User: The target is a toxin: MGIRWTASAAKHGVDREDALNAILHQIYHVEQFDEPRVDPGTRPDLFIGPARDGLRILEVMAVITPPSDLLIFHVMEARQKILDIAERETEK

The starting antibody Fv, numbered sequentially along each chain, is: VH: QVQLVQSGAEVKKPGSSVKVSCKASGYTYPFATISWVRQAPGQGLEWIGGISLMFGIPNYNAKFQGRVTITVDKSTTTAYMELSSLRSEDTAVYFCARFATISRRNTKDVWGQGTTVTVSS VL: DIQMTQSPSSLSASVGDRVTITCKASQSIYSFLAWYQQKPGKAPKFLIYAAKRLASGVPDRFSGSGSGTDFTLTISSLQPEDFATYFCQQRASSSLTFGQGTKLEIK

Predicted complex (target, then binder):
């Protein structure tokens, strides 16, 4: 219950505290964002926000299970492609 | 939809503590952070710190580290800011706020009405 | 800590003037900057987010520009209700620091 992390979330060497900061101080939040599916029956959310020192912008992907469970499976420095998706999905 | 309602004004003596409450009502975005910002008379806005509503993880402006404690009561959706060892320069209006993100659910800042804290000898 | 420096600290202008307020960050904050308007005795009013996006209900005479370290708030034709203090705020770290403010007064 609460926050869980898959092994893949560690793949790019981002500290968990920085990933958490990016969620807590998120700049973008795209619910059920539309990219190649990780799990056909579950659509993840995308969070874009800063690392704690502000020197990196991170993309964080997680599956949210109501009421409050968060499974973080992807964390890395934000790619321009993902930033473009976030911008497009929030312009509406 | 979301409103932040703060506790009433306080008059305090130097060396004492003050605890201000900030109750969130209406829809509460689960990843929201409640921040505390103060403004001394005729002065600018100063960020004190904040707390995540869901996780209860506080962060603080280093200037206030050691004198401030920010907590949340999840059952009532109420954040608290306690400032200790009060000095006259702590006289200010204290606001709580939830800052907007670029998302569908958190598109506007929400500010409490402010709580005046007066510290006088 | 990311320091935010506004200039000017105060300025006098007339109705109809174009005014420009700047904000400089001590490190890149990308485009993660907000602008606020505050009148005495009131909570700050949210004007601009993500450096350039106008908040709901804000008149289009307000605009924001910049990225990285240098940001500008512009009021294209000043109205009587625009006399206030303006603040920038960075949202690009674990701290959420404000500029010191710019007081815009009627000439």
């Amino acid at each position: 219950m609460g926050i869980r992390w898959t092994a893949s979330a560690a793949k790019h060497g981002v500290d968990r505290e920085d990933a958490l900061n990016a969620i807590l101080h998120q700049i973008y939040h795209v619910e059920q964002f539309d990219e190649p599916r990780v799990d056909p029956g579950t659509r993840p959310d995308l969070f874009i926000g800063p690392a704690r020192d502000g020197l990196r912008i991170l993309e964080v992907m997680a599956v949210i299970t109501p009421p409050s469970d968060l499974l973080i499976f992807h964390v890395m420095e934000a790619r321009q492609k993902i930033l473009d998706i976030a911008e497009r999905e929030t312009e509406k | 939809q979301v409103q932040l309602v703060q506790s009433g004004a306080e008059v305090k003596k130097p060396g004492s503590s003050v605890k201000v409450s900030c109750k969130a009502s209406g829809y509460t975005y689960p990843f929201a952070t409640i921040s505390w910002v103060r403004q001394a008379p005729g002065q600018g806005l100063e960020w004190i710190g904040g707390i995540s509503l869901m996780f209860g993880i506080p962060n603080y402006n280093a200037k206030f580290q050691g004198r401030v404690t920010i907590t949340v009561d999840k059952s009532t959706t109420t954040a608290y800011m306690e400032l200790s060892s009060l000095r006259s320069e702590d006289t200010a209006v204290y606001f709580c706020a939830r800052f907007a993100t670029i998302s569908r659910r958190n598109t506007k800042d929400v500010w409490g009405q402010g709580t005046t804290v007066t510290v006088s000898s | 800590d990311i320091q935010m420096t506004q200039s000017p600290s105060s300025l006098s202008a007339s109705v109809g003037d174009r005014v420009t307020i700047t904000c400089k960050a001590s490190q890149s904050i990308y485009s993660f900057l907000a602008w606020y308007q505050q009148k005495p005795g009131k909570a700050p009013k949210f004007l601009i987010y993500a450096a350039k996006r106008l908040a709901s209900g804000v008149p289009d005479r307000f605009s924001g520009s910049g990225s990285g370290t240098d940001f500008t708030l512009t009021i294209s034709s000043l109205q009587p209700e625009d006399f206030a203090t303006y603040f920038c705020q960075q949202r690009a770290s674990s701290s959420l620091t404000f500029g010191q403010g710019t007081k815009l007064e009627i000439k």

Model: All structures and binding outcomes here are computed predictions, not measurements.

User: What do heavy R104Y and light Q27N do?

Model: Predicted binding is essentially unchanged, so the starting design remains the reference. Heavy Tyr104, like the arginine, only grazes the target. The shorter light Asn27 loses a hydrogen bond to the backbone of target Asp53, which may be dispensable.

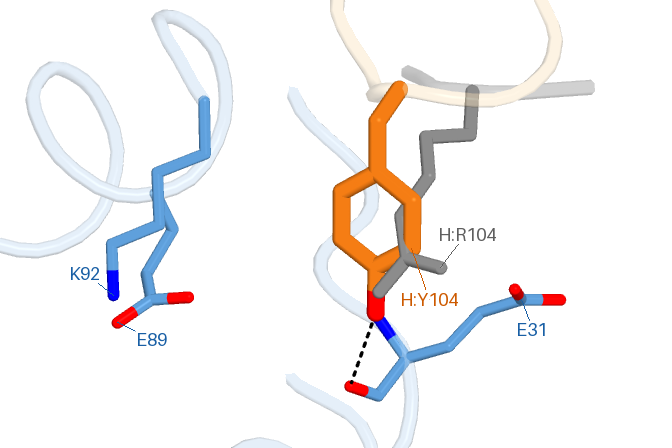
Heavy R104Y, with the old side chain gray, the new one orange, and target Glu31, Glu89 and Lys92 blue. Dashes in these pictures mark polar contacts in a single prediction; only those that persist from model to model count as bonds in the text.

User: What about heavy Y29I with light S94L?

Model: This mutant is a better predicted binder and becomes the reference. Heavy Ile29 gives up hydrogen bonds to target Gln26 and His29. Light Leu94 trades hydrogen bonds with target Arg52 for added packing against Asn21 and His25. Neither mutation can be credited alone.

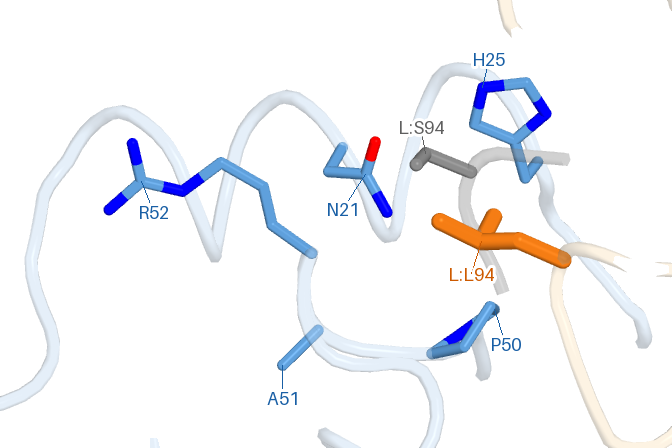
Light S94L beside target Asn21, His25 and Arg52.

User: And heavy I102L with heavy S103T?

Model: Predicted binding is sharply reduced. In the reference, heavy Ile102 pairs its backbone with target strand residues Ile27 and His29, while heavy Ser103 makes little contact. The mutant has no reliably modelled placement, so its contacts cannot be compared.

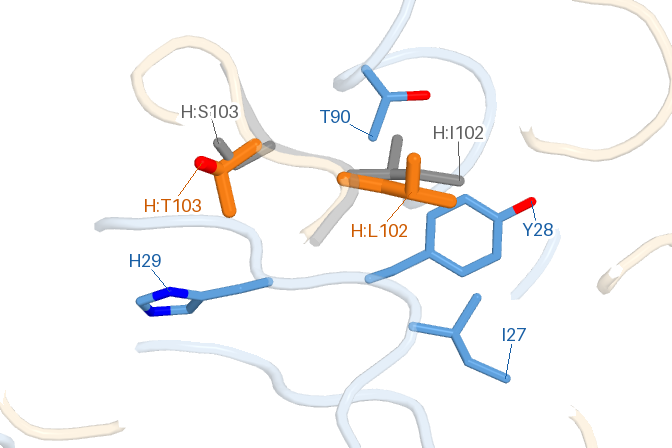
Heavy I102L and S103T near target Ile27, Tyr28, His29 and Thr90.

User: How do heavy R105H and light F32L fare?

Model: They are predicted to impair binding severely. At heavy 105, a salt bridge to target Glu31 becomes a hydrogen bond. Light Leu32 still meets target Ile27 but loses Tyr28 and Ile57. Both the charge and the broad aromatic surface may matter.

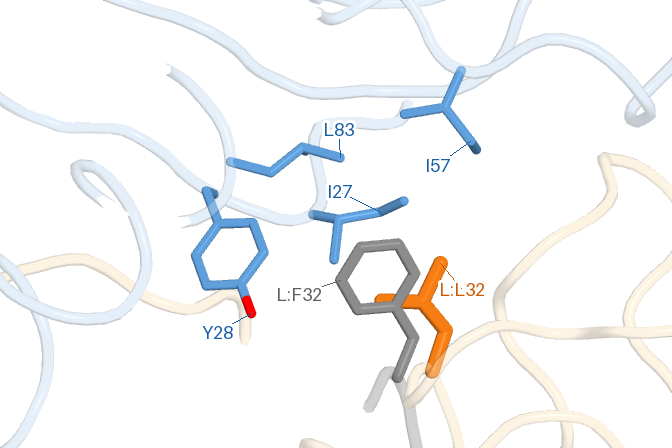
Light F32L with target Ile27, Tyr28 and Ile57.

User: What happens with heavy T33R, M54L and S103T?

Model: Predicted binding is improved, and all three enter the reference. Heavy Arg33 lies against target His25, whereas threonine hydrogen-bonds to the Leu24 backbone. Heavy Leu54 brushes target Ser68, and heavy Thr103 makes only marginal contact, as serine does. Extra packing may help, but no mutation is isolated.

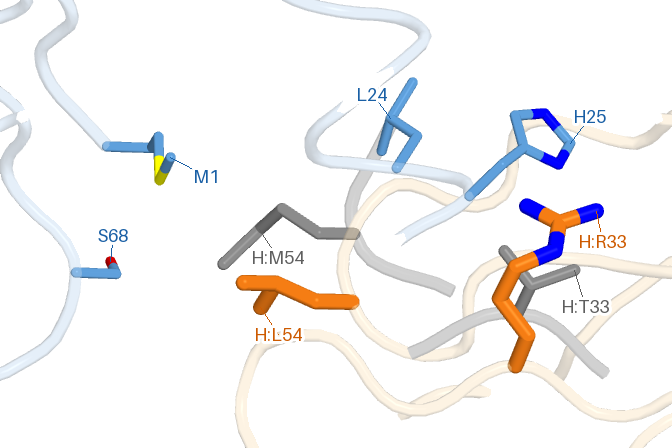
Heavy T33R and M54L near target Leu24, His25 and Ser68.

User: And light L94S by itself?

Model: It is predicted to improve binding and is carried forward. Serine loses leucine's packing with target Pro50 and Arg52, keeps His25 and adds a hydrogen bond to Asn21. A small hydroxyl side chain seems to suit this polar patch of helix.

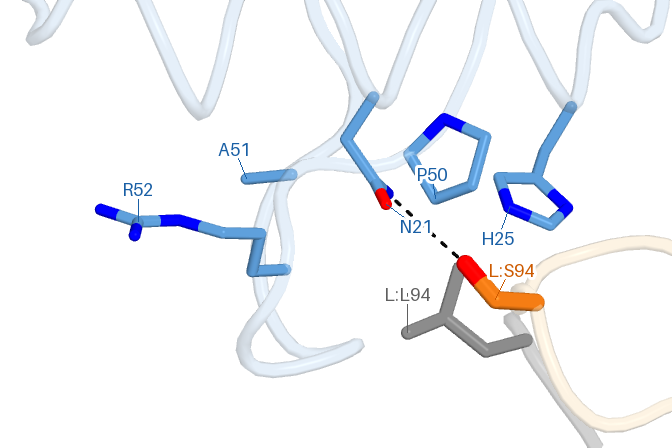
Light L94S among target Asn21, His25, Pro50 and Arg52.

User: What about heavy R33T, T101I and T103S?

Model: This mutant is expected to be a weaker binder. Heavy Ile101 lacks the hydroxyl, losing a hydrogen bond to target Gln26 as well as packing with Tyr28 and His29. Heavy Thr33 and Ser103 loosen contact with target His25 and His29, respectively. Any of these losses could contribute.

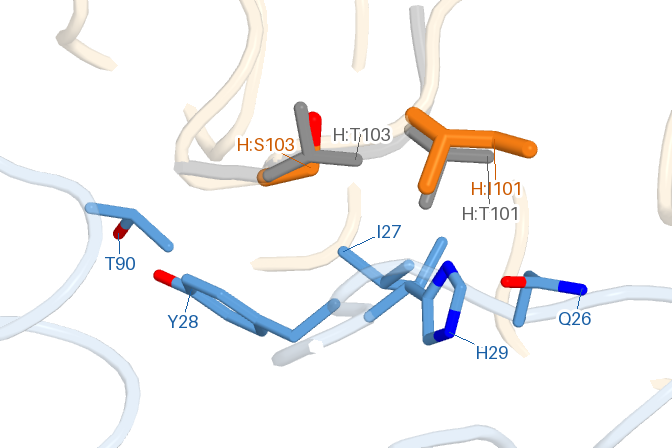
Heavy T101I and T103S alongside target Gln26, Tyr28 and His29.

User: How does heavy I29Y with heavy K108N compare?

Model: It is expected to be a stronger binder and becomes the reference. Heavy Tyr29 hydrogen-bonds to target Gln26 and His29, where isoleucine has no lasting contact. Neither residue at heavy 108 engages the target steadily. Tyrosine plausibly helps, though an earlier improved mutant removes it, so credit is uncertain.

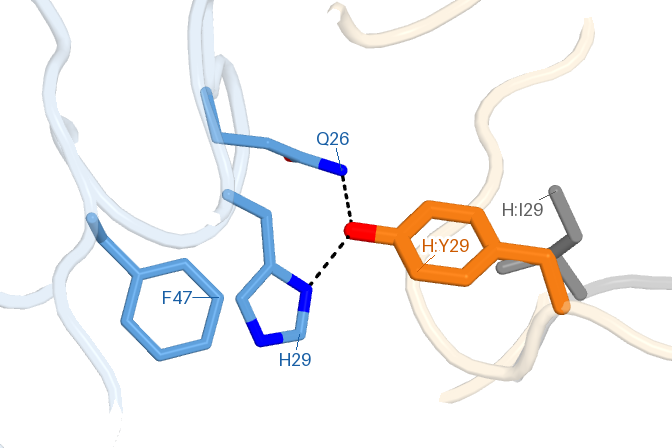
Heavy I29Y near target Gln26, His29 and Phe47.

User: What does heavy I102L do alone?

Model: It gives a far poorer predicted binder. Leucine retains the backbone bonds to target Ile27 and His29 and the packing with Tyr28 and Thr90. However, neighbouring heavy Thr101 loses its bond to target Gln26 and its contact with Tyr28. Isoleucine's shape may position the loop, though these contacts only partly explain the drop.

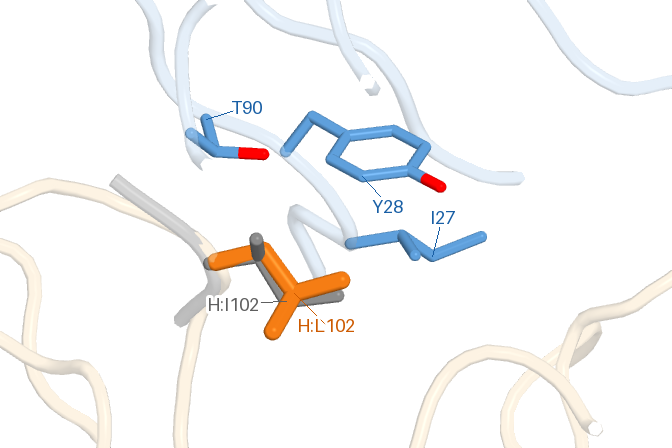
Heavy I102L beside target Ile27, Tyr28 and Thr90.

User: And heavy F55M?

Model: Predicted binding stays about level, and the reference stands. Methionine keeps phenylalanine's contacts with target Met1 and Leu24 but loses Ile3, suggesting that this hydrophobic patch does not require a ring.

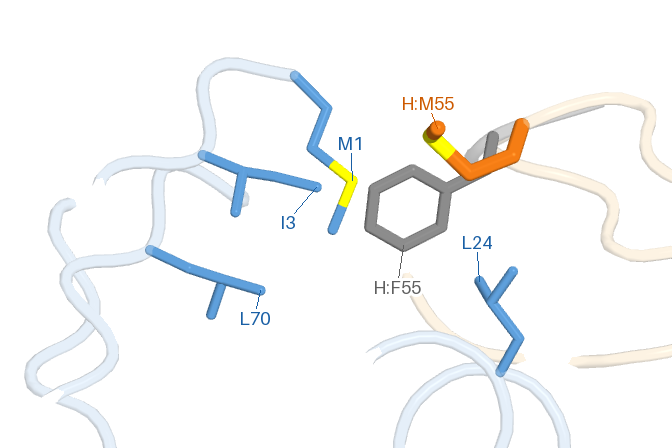
Heavy F55M with target Met1, Ile3 and Leu24.

User: What about heavy N106D?

Model: It makes little difference to predicted binding and is not retained. Asparagine has no stable target contact, and aspartate only skims target Lys92, without forming a salt bridge.

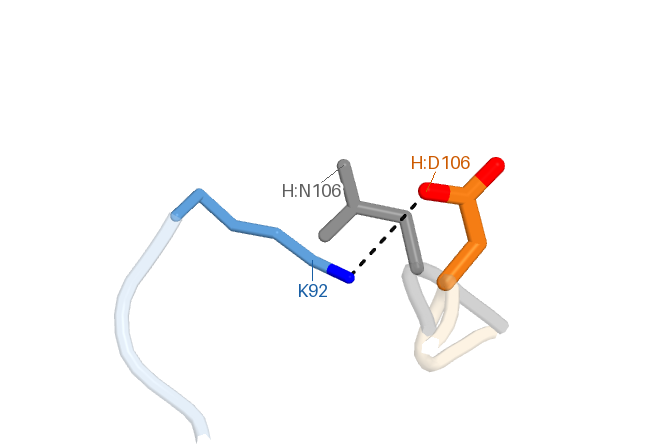
Heavy N106D near target Lys92.

User: How does heavy I102F fare?

Model: Predicted binding is reduced. Phenylalanine still rests against target Tyr28 and Thr90 but loses the backbone bonds to Ile27 and His29, and heavy Thr101 pairs with that histidine instead. The bulky ring may shift the loop along the strand.

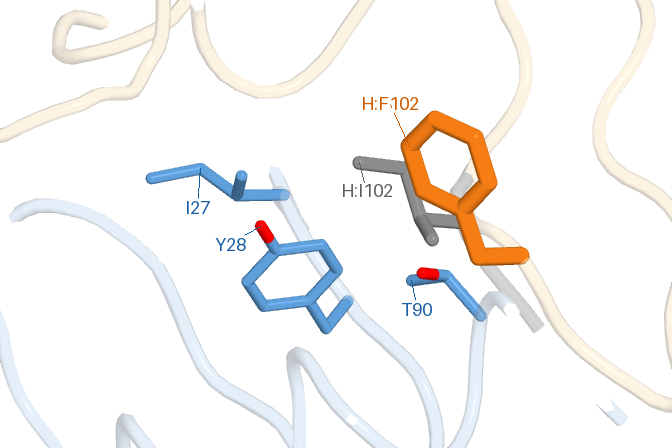
Heavy I102F beside target Ile27, Tyr28 and Thr90.

User: And light R53K with light S95P?

Model: The pair is predicted to impair binding greatly. Light Lys53 keeps the charge and touches target Glu87, but loses arginine's hydrogen bonds to Glu87 and Thr90. Light 95 makes no steady contact either way, yet adjacent Ser94 loses target Asn21 and His25, perhaps because proline constrains the loop.

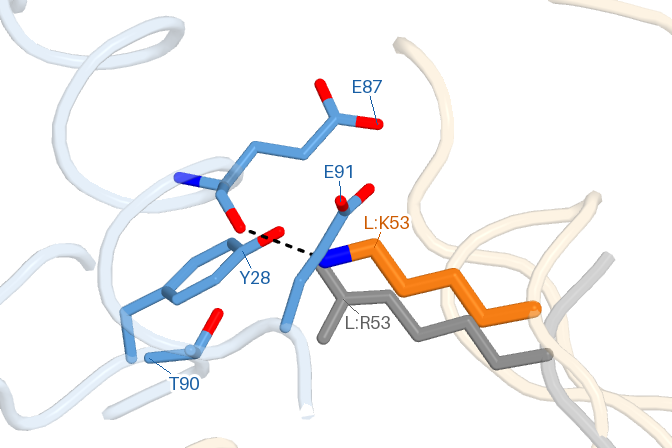
Light R53K near target Glu87, Thr90 and Glu91.

User: What do heavy N59I and light S94T do?

Model: They produce a much poorer predicted binder. Both positions still contact target His25, and light Thr94 keeps the bond to target Asn21. Heavy Arg33 switches its hydrogen bond from target Leu24 to His25, but such small changes leave the result unexplained.

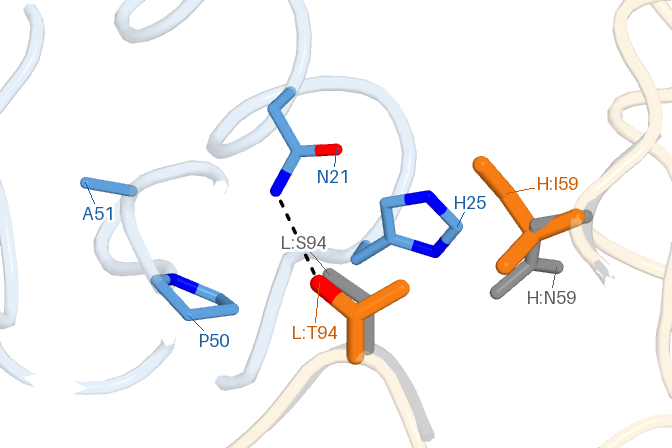
Light S94T and heavy N59I around target Asn21 and His25.

User: What about light Y30M, R53L and R91Y?

Model: This mutant is expected to bind more weakly. Light Met30 loses target Leu83, and light Leu53 replaces hydrogen bonds with packing against acidic target Glu87 and Glu91. Light Tyr91 meets target Ile27 more fully than arginine does, apparently without compensating.

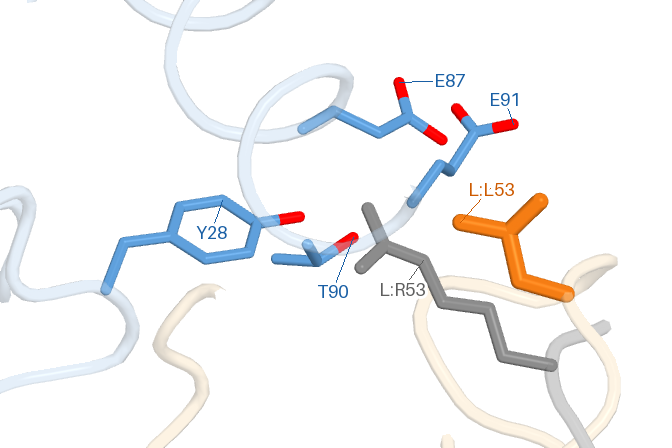
Light R53L with target Glu87, Thr90 and Glu91.

User: And heavy I102V and R104S with light Y30L?

Model: Predicted binding is greatly reduced. Heavy Val102 loses the strand pairing and contacts target Glu31, while heavy Thr103 takes over pairing with target His29, suggesting a slipped loop. Heavy Ser104 forfeits a salt bridge to target Glu89, and light Leu30 loses most of tyrosine's packing with target Ile57 and Leu83.

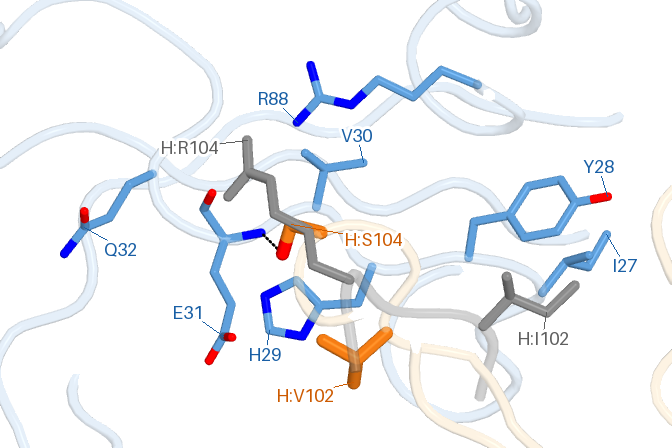
Heavy R104S and I102V along target Ile27, His29, Val30 and Glu31.

User: Which design ranks highest overall?

Model: The reference that follows heavy I29Y and K108N: VH: QVQLVQSGAEVKKPGSSVKVSCKASGYTYPFARISWVRQAPGQGLEWIGGISLLFGIPNYNAKFQGRVTITVDKSTTTAYMELSSLRSEDTAVYFCARFATITRRNTNDVWGQGTTVTVSS VL: DIQMTQSPSSLSASVGDRVTITCKASQSIYSFLAWYQQKPGKAPKFLIYAAKRLASGVPDRFSGSGSGTDFTLTISSLQPEDFATYFCQQRASSSLTFGQGTKLEIK

It is a far better predicted binder than the start, with a confidently modelled interface. Its net mutations are heavy T33R, M54L, S103T and K108N.

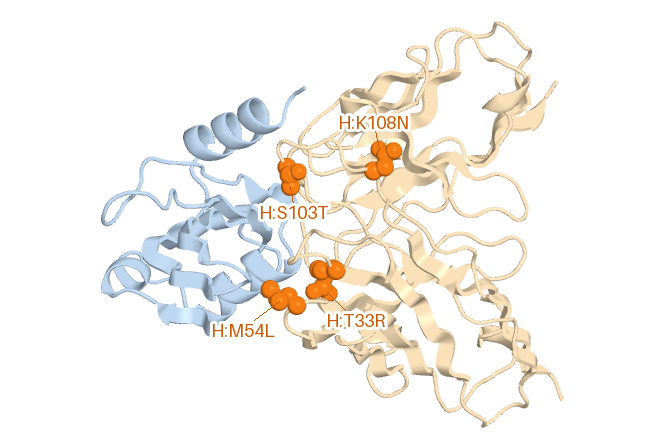
The final complex, with the target pale blue, the binder pale orange and side chains that differ from the start as orange spheres.

User: What does this target want from a binder?

Model: The predictions favor a heavy CDR3 loop paired with the target strand at Ile27 to His29. Heavy Ile102 is the clearest preference, since leucine and phenylalanine each reduce predicted binding alone. At light 94, facing target Asn21 and His25, serine is favored over leucine.

Combined mutations suggest, less firmly, hydroxyl groups at heavy Thr101 and Tyr29 for target Gln26, and heavy Arg33 against target His25. They also favor aromatic light Tyr30 and Phe32 around target Ile57, heavy Arg105 opposite target Glu31, and light Arg53 bonding to target Glu87 and Thr90.

Heavy 55 tolerates methionine, and heavy 106 aspartate. The predictions disfavor disturbing the strand pairing or shrinking those light-chain aromatics, along with the pairings of light R53K with S95P and heavy N59I with light S94T.